# Designing a minibinder for Nocardia peptide deformylase

This site on Nocardia peptide deformylase poses a problem of mixed chemistry. It is built largely from loops, with acidic side chains, arginines, backbone groups and nonpolar patches sharing one surface. A binder must make up for the water it displaces from each polar group it covers.

Target sequence: MAVRPILIAGDPRLSTPAVPVTEFDAELAAFVEDLFETNTAARGAGLAANQIGDPRAVFVYDLMTADGRRRGYVINPSIETSEIPETMPHPDDDSEGCLSVPGEWFPTGRADWAEVSGVDVHNQPVIVSGTGYLARCLQHETDHLLGHLYLDRLIGRNQRAAKKMIKANGWTEAGRSWLPGQDADPFHD

Starting binder, a helical protein of 93 residues: NDDAEERVHRSIAESLEENELARRAAEQLDRYNASLESVLKILKRLHKVYLKVRSEELAEDLRRVFERVLKRAEKRKNRRVQAKVSDLLKALD

Predicted structure:
């Protein structure tokens, strides 16, 4: 079990759709543990496999909600959501950030409810659903496995601001990452 | 006797785990926003952990989050959340 480097925007693996898992073995279980350890060390709400350079369709989540802690993982996820708003998201209620876009966050439109279906490491069915913060996290992590950053959902002035931010940070090229617990945390001064 | 000592060790371990979970939750709120109503419920939960553990590190993490949420509530003119988060900040001392 190991903490893995988290890739930063510009790496093509962050824009490459995930490959379904077909082998359910001890190496897969160990990889899920690496996702959990990396997410924990980064103090993230969730982490998708391609954020640590692995092409498999796997994500983890571990967040505090109003109803308590929600922790789990999903392999080969598919997602169902309520309506995703087409209007400008509200900066006070809808702001979203990402471990692969460090130090930044933008208002991002998400559905109020989401349900993810997939399997566990034994290829047995799992379902996780929720509203609010959990729903946002589930949509965010599923998008990663579809090859999308949350920046891809921005509209209007936020989309333009994100494009300028990407260029200003040089996040148009591969080769940047950060290792939680060893590298300087890019979310803190 | 040994049973009492074992209960004390388990209680300490539980408090350390609660402290780490609360610190992680505070950090998550810096990266994912939620509505002021949902955030307030989470902040009250984290504050209860602080009142139990009294960790200086947790207080530092909570202060950053409480100040950020207070600014959001002020910008939105949400006086209820303003008042409650202000009280939570004062209670960190």
């Amino acid at each position: 079990m190991a903490v893995r480097p988290i890739l930063i925007a510009g790496d093509p693996r962050l824009s490459t759709p995930a490959v379904p898992v077909t082998e359910f073995d001890a190496e897969l279980a160990a990889f899920v543990e690496d996702l959990f350890e990396t997410n924990t060390a980064a103090r993230g709400a969730g982490l998708a496999a391609n954020q640590i350079g692995d092409p498999r369709a796997v994500f983890v989540y571990d967040l505090m909600t109003a109803d308590g802690r929600r922790r789990g993982y999903v392999i080969n996820p598919s997602i169902e959501t309520s309506e995703i708003p087409e209007t400008m998201p509200h900066p006070d209620d809808d702001s979203e950030g990402c471990l692969s876009v460090p130090g930044e966050w933008f208002p991002t439109g998400r559905a109020d409810w989401a349900e993810v279906s997939g399997v566990d490491v034994h290829n047995q069915p799992v379902i996780v659903s929720g509203t609010g913060y959990l729903a946002r996290c589930l949509q965010h992590e599923t998008d990663h496995l579809l090859g999308h950053l949350y920046l891809d959902r921005l509209i209007g002035r936020n989309q333009r601001a994100a494009k300028k931010m990407i260029k200003a940070n040089g996040w148009t090229e591969a080769g940047r990452s950060w290792l939680p617990g060893q590298d300087a945390d890019p979310f803190h001064d | 006797n040994d049973d009492a000592e074992e209960r004390v060790h388990r209680s300490i371990a539980e408090s350390l785990e609660e402290n780490e979970l609360a610190r992680r939750a505070a950090e998550q709120l810096d990266r994912y926003n939620a509505s002021l109503e949902s955030v307030l419920k989470i902040l009250k939960r984290l504050h209860k952990v602080y009142l139990k553990v009294r960790s200086e590190e947790l207080a530092e993490d909570l202060r950053r989050v409480f100040e950020r949420v207070l600014k959001r509530a002020e910008k939105r003119k949400n006086r209820r959340v303003q008042a409650k988060v202000s009280d939570l900040l004062k209670a960190l001392d």

All structures and binding changes here are computed from modelled interfaces, not measured. Each round alters the current lead, the best design so far, and its replacements carry forward only if predicted binding improves.

Round 1. R23->K and N33->V are tried together. Binder R23, in helix 1, sits near the like-charged target R43, while binder loop residue N33 rests against target S95, sharing a backbone hydrogen bond. What the pair does, basically, is reduce predicted binding. The model cannot place this variant reliably, so there are no new contacts to show which replacement is responsible.

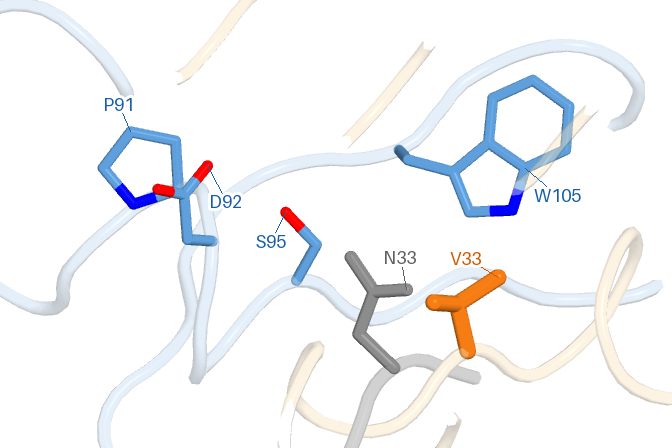
N33->V near target P91, D92, S95 and W105, with the old side chain gray, the new one orange and target residues blue. Only one of the repeated predictions is pictured each time, with dashes for its possible hydrogen bonds; the text counts only contacts that most of the models share.

Round 2. R68->K and R76->E alter helix 3. Binder R68 has no steady partner, whereas R76 lies against target H90 and forms a salt bridge with target D92. Swapped into the current lead, the pair impairs predicted binding. No dependable pose emerges, but a carboxylate facing the target's acidic loop would plausibly be repelled.

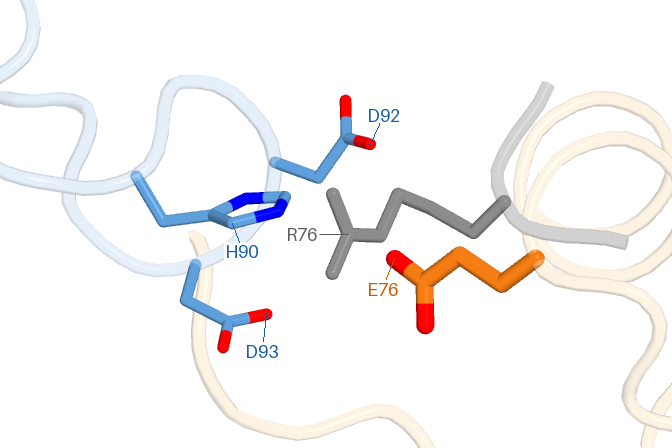
R76->E with target H90, D92 and D93.

Round 3. L21->F enlarges a helix 1 side chain that touches only target R69. With this replacement, predicted binding improves, and the variant becomes the current lead. The ring reaches target D62, L63 and M64 as well as R69, and binder E17 gains a salt bridge to that arginine. Broader coverage of these strand residues probably outweighs the contacts lost elsewhere.

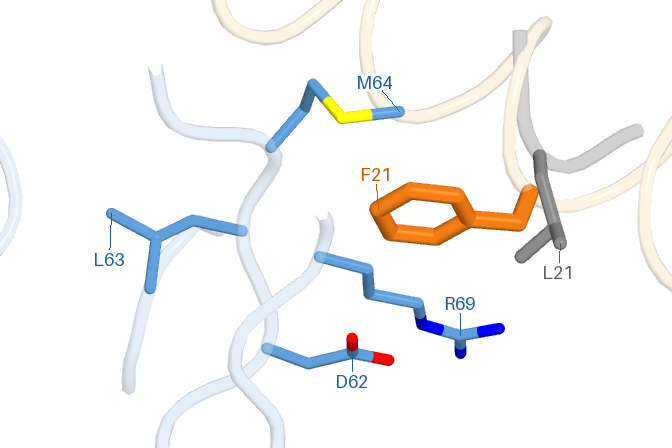
L21->F with target D62, L63, M64 and R69.

Round 4. F21->T puts a small polar residue in place of the ring covering that patch. The consequence is weakened predicted binding, so F21 stays. Threonine hydrogen-bonds to target R69 but no longer reaches target D62, L63 or M64. Taken with leucine, this suggests that the position rewards surface coverage more than an added hydrogen bond.

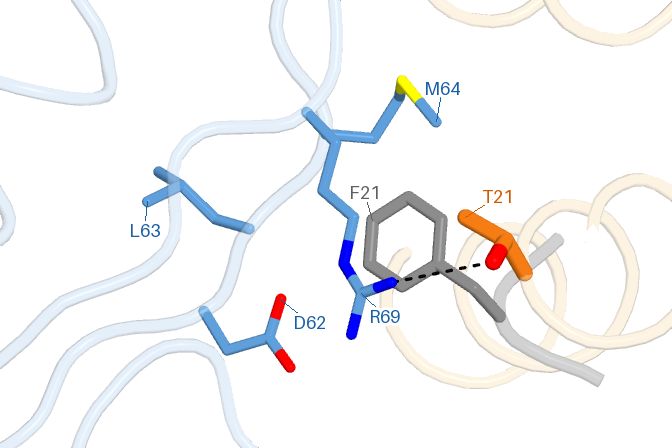
F21->T with target D62, L63, M64 and R69.

Round 5. S35->K changes a binder loop residue resting on target D93, and L40->H a helix 2 residue with no steady target contact. What the pair does is boost predicted binding greatly, and both enter the current lead. Binder K35 forms a salt bridge with target D94, while H40 still has no steady partner. Complementary charge is an appealing explanation, although neither replacement is tested alone.

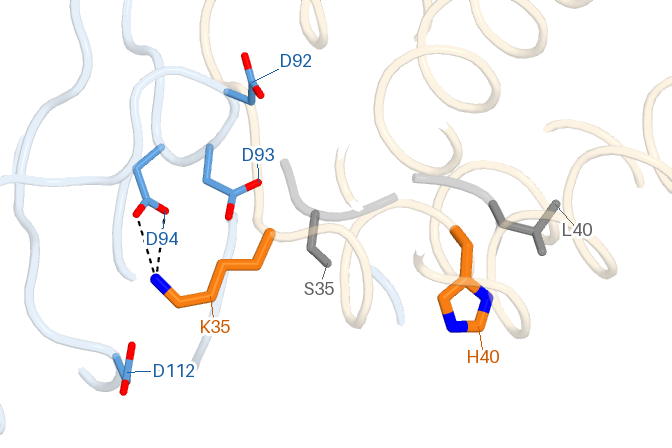
S35->K and L40->H with target D92, D93, D94 and D112.

Round 6. E27->V and R72->F make two charged positions nonpolar. Binder E27, in helix 1, pairs with target R43 and hydrogen-bonds to target H188; binder R72, in helix 3, pairs with target D93 and bonds to the neighboring D92 backbone. Swapped in, they impair predicted binding. Valine still touches target R43 and phenylalanine target D92, but their salt bridges and hydrogen bonds are gone, which likely explains the decline.

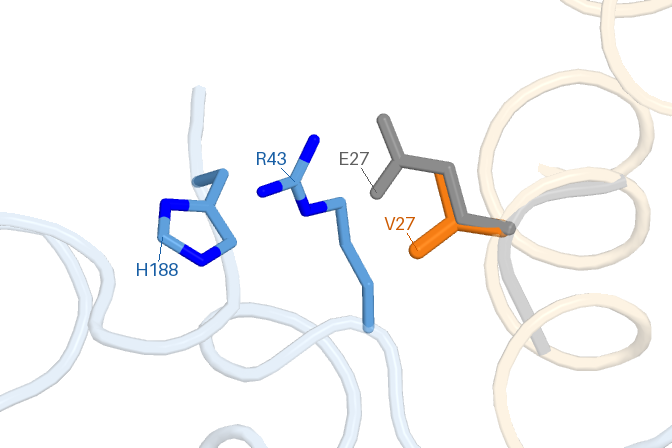
E27->V with target R43 and H188.

Round 7. R45->H and R72->K come next. Binder R45, in helix 2, lies along target M64, D67 and G68 and hydrogen-bonds to the target A66 backbone, while binder R72 engages target D92 and D93. With both replacements, predicted binding holds about steady, and the current lead stays. Histidine bonds to the backbone of target A66 and G68, and lysine keeps the polar contacts of R72. Each apparently covers the arginine's job.

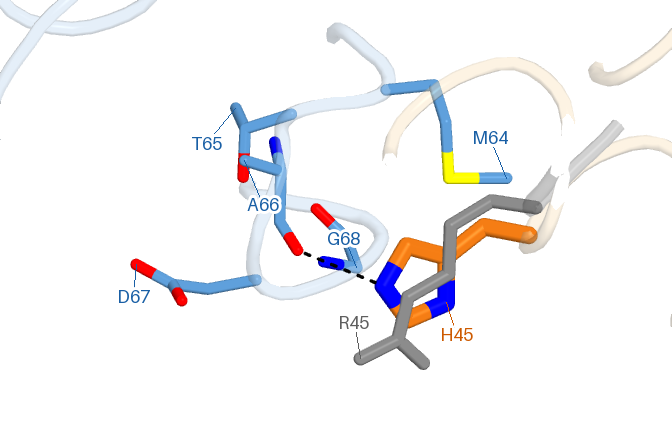
R45->H with target M64 through G68.

Round 8. Q28->N and R45->N shorten two side chains. Binder Q28, in helix 1, hydrogen-bonds to the target backbone at G44 and D62, as binder R45 does at A66. The consequence is roughly preserved predicted binding, and neither is adopted. Binder N28 now bonds to the target backbone at R43, and N45 at T65 and A66. Both positions seem to tolerate some shuffling of hydrogen-bond partners.

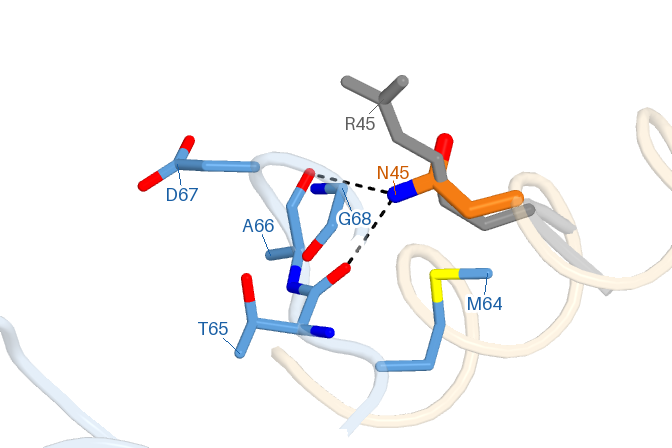
R45->N with target M64 through G68.

Round 9. R31->E reverses the charge of a helix 1 residue lying against target W105 and F187, and K41->V shortens a helix 2 residue touching target A66. What they do together is sharply reduce predicted binding, leaving no trustworthy pose. Arginine's flat, cationic end generally suits aromatic rings better than a carboxylate does, which may be the cause, though the valine could contribute.

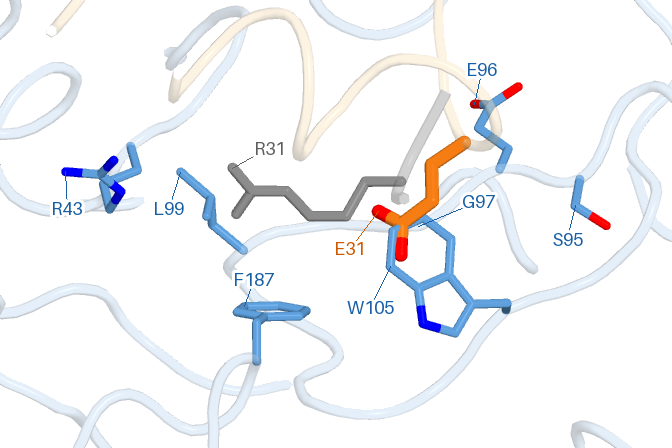
R31->E, with the variant laid onto the earlier design's pose, near target R43, E96, W105 and F187.

Round 10. Q28->S alone replaces the glutamine that nestles against target G44 and A45 and bonds to the target backbone. Swapped into the current lead, it impairs predicted binding. Serine only grazes target R43, G44, A45 and Y133. It is probably too short for the backbone hydrogen bonds that glutamine and asparagine can make.

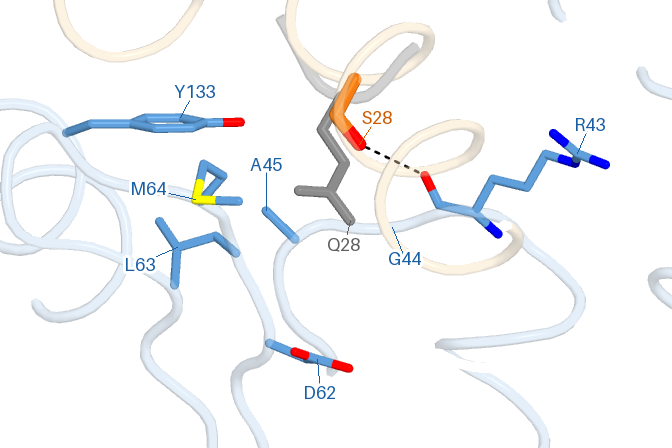
Q28->S with target R43, G44, A45, D62 and Y133.

Round 11. E27->D shortens the binder's partner for target R43 and H188, and N33->S changes the loop residue that touches target S95 and shares a backbone hydrogen bond with target D94. With these, predicted binding is essentially steady, and neither carries forward. Aspartate keeps both partners, while serine makes its backbone bond with target S95. Similar interactions presumably give a similar result.

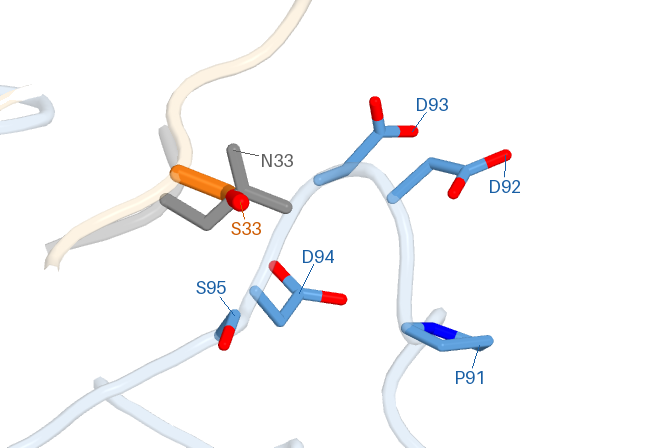
N33->S with target P91 through S95.

Round 12. Y32->M replaces a binder loop residue lying against target E96, Y133 and R136, and V65->L a helix 3 residue without steady target contact. The consequence is strengthened predicted binding, and both join the current lead. Methionine settles against target W105 and Y133, while binder Q28 gains hydrogen bonds to target R43 and Y133, and binder R31 to target H188. The flexible side chain may fit the aromatics better, though an indirect effect of binder L65, still without a steady partner, cannot be excluded.

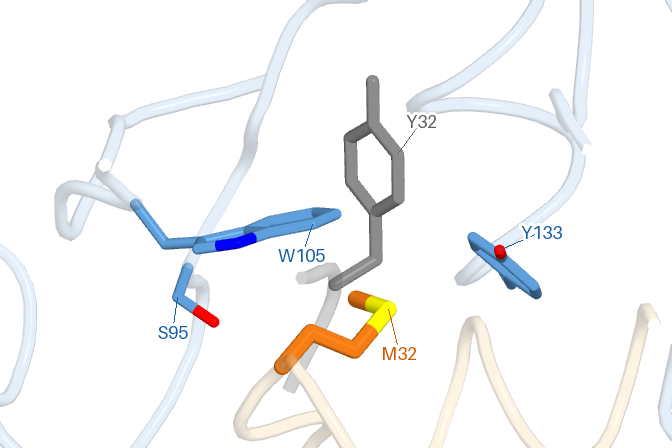
Y32->M, with the old binder laid onto the new pose, near target S95, W105 and Y133.

Round 13. E17->D shortens the helix 1 acid paired with target R69, and R45->I replaces the arginine that touches target M64, D67 and G68 and bonds to the A66 backbone. What the pair does is reduce predicted binding greatly. Aspartate keeps the salt bridge, but isoleucine only touches target M64 and A66. The missing hydrogen bond is a likely cause, since histidine and asparagine both retain it, although the aspartate may share the blame.

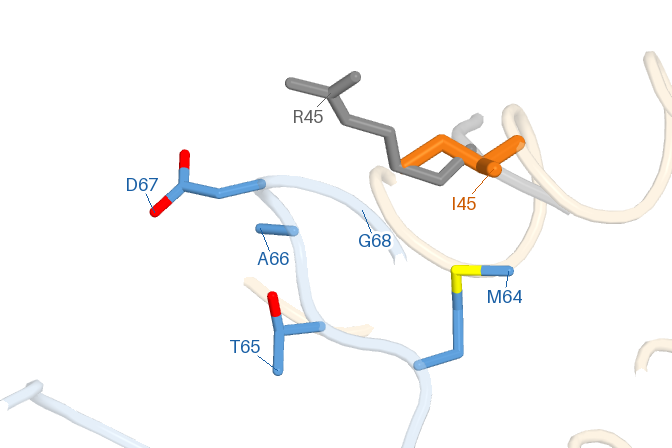
R45->I with target M64 through G68.

Round 14. N33->S returns alone, where the asparagine now touches target D92 and bonds through its backbone to target D94 and S95. Swapped into the current lead, it impairs predicted binding. Serine still hydrogen-bonds to that loop, but binder Q28 and R31 lose the bonds gained in round 12. The lead in round 11 lacks those bonds to begin with, which may explain the different outcome, as may the accompanying E27->D there.

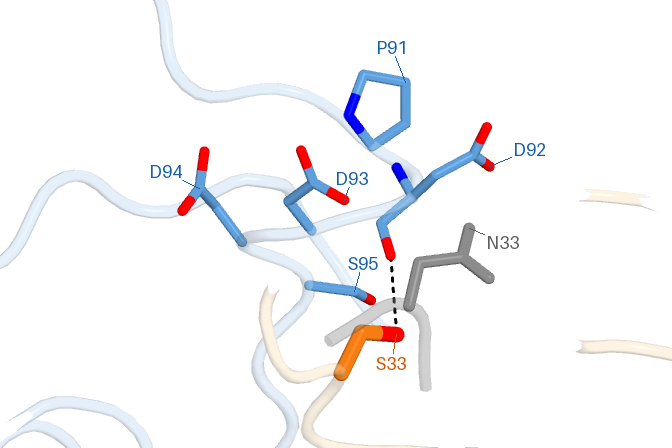
N33->S with target P91 through S95.

Round 15. Q28->S is also revisited, with glutamine now bonded to target Y133 and the backbone of target R43 and G44. With serine, predicted binding weakens. The new residue touches target A45 and bonds to target Y133 through its own backbone, but the links to the target backbone vanish. Agreement across two leads supports the idea that reach matters here.

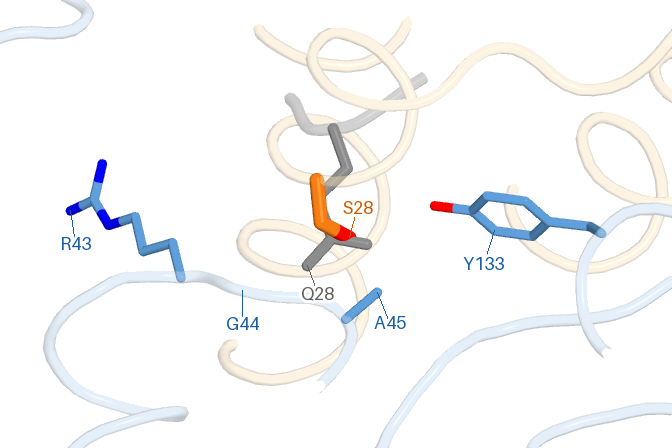
Q28->S with target R43, G44, A45 and Y133.

Round 16. E27->D, now alone, trims the glutamate that forms a salt bridge with target R43 and a hydrogen bond with target H188. The consequence is broadly preserved predicted binding, and E27 stays. Aspartate merely brushes both partners this time, so the contacts do not readily explain the result. Those particular bonds may contribute less than round 6 suggests.

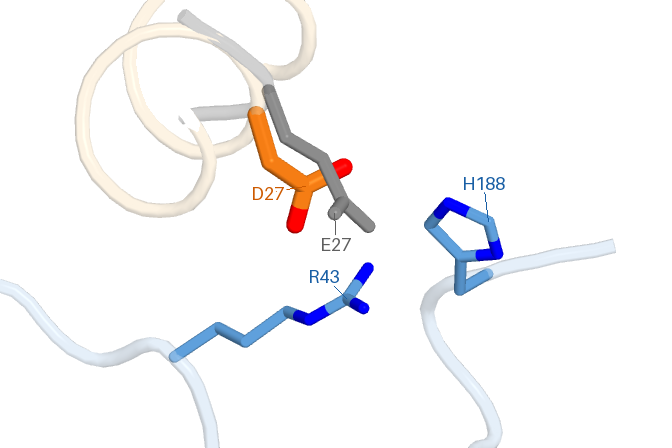
E27->D with target R43 and H188.

Round 17. K35->L and R72->K change the binder's salt-bridge partners for target D94 and D93, respectively. What they do is reduce predicted binding steeply, and the model finds no reliable arrangement. Because lysine at binder position 72 is tolerated in round 7, suspicion falls on leucine, which offers the acidic loop no countercharge, although this round does not isolate it.

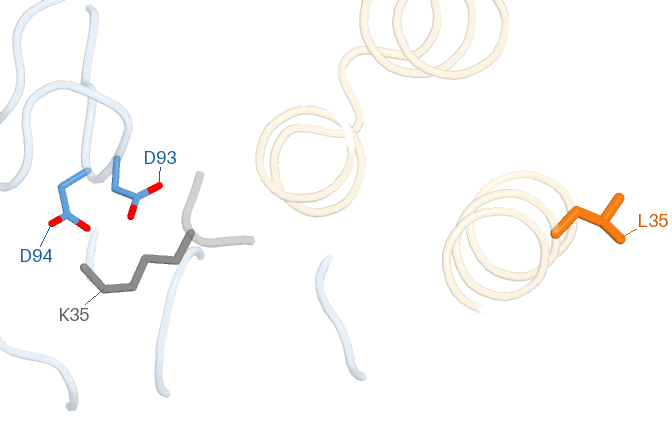
K35->L, with the variant laid onto the earlier design's pose, near target D93 and D94.

Round 18. Q28->I replaces the amide bonded to target R43, G44 and Y133, and I42->T a helix 2 residue seated against target M64, T65 and Y133. Swapped into the current lead, they severely impair predicted binding, and the pose is uncertain. Putting a nonpolar group among hydrogen-bond partners and a hydroxyl in a largely nonpolar contact could each be costly.

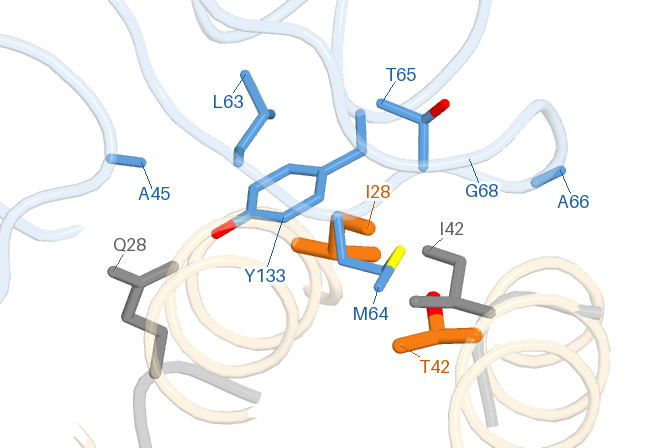
Q28->I and I42->T, with the variant laid onto the earlier design's pose, near target A45, M64, T65 and Y133.

The best design overall is the lead from round 12, carrying L21->F, Y32->M, S35->K, L40->H and V65->L. It is predicted to bind far better than the start, with a confidently modelled interface.

Final sequence: NDDAEERVHRSIAESLEENEFARRAAEQLDRMNAKLESVHKILKRLHKVYLKVRSEELAEDLRRLFERVLKRAEKRKNRRVQAKVSDLLKALD

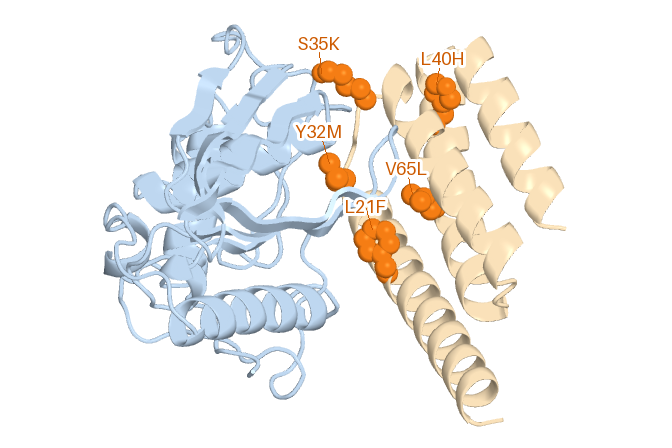
The whole final complex, with the target pale blue, the binder pale orange and side chains that differ from the start as orange spheres.

For this target, the predictions favor nonpolar coverage in two places: a broad ring at binder position 21 over target D62, L63, M64 and R69, and probably methionine at 32 against target W105 and Y133. They also favor positive charge facing target D92 through D94, supplied by binder K35, R72 and R76. Binder position 28 does best with an amide that reaches the target backbone, and position 45 appears to need a hydrogen-bond donor for the target A66 backbone. Binder N33 is worth keeping, as are R31 against the aromatics and I42 against target M64, though the last two are tested only in paired replacements.

The predictions argue against small side chains at binder positions 21 and 28 and, less certainly, against acids at 31 or 76 and nonpolar residues at 28, 35, 45 or 72.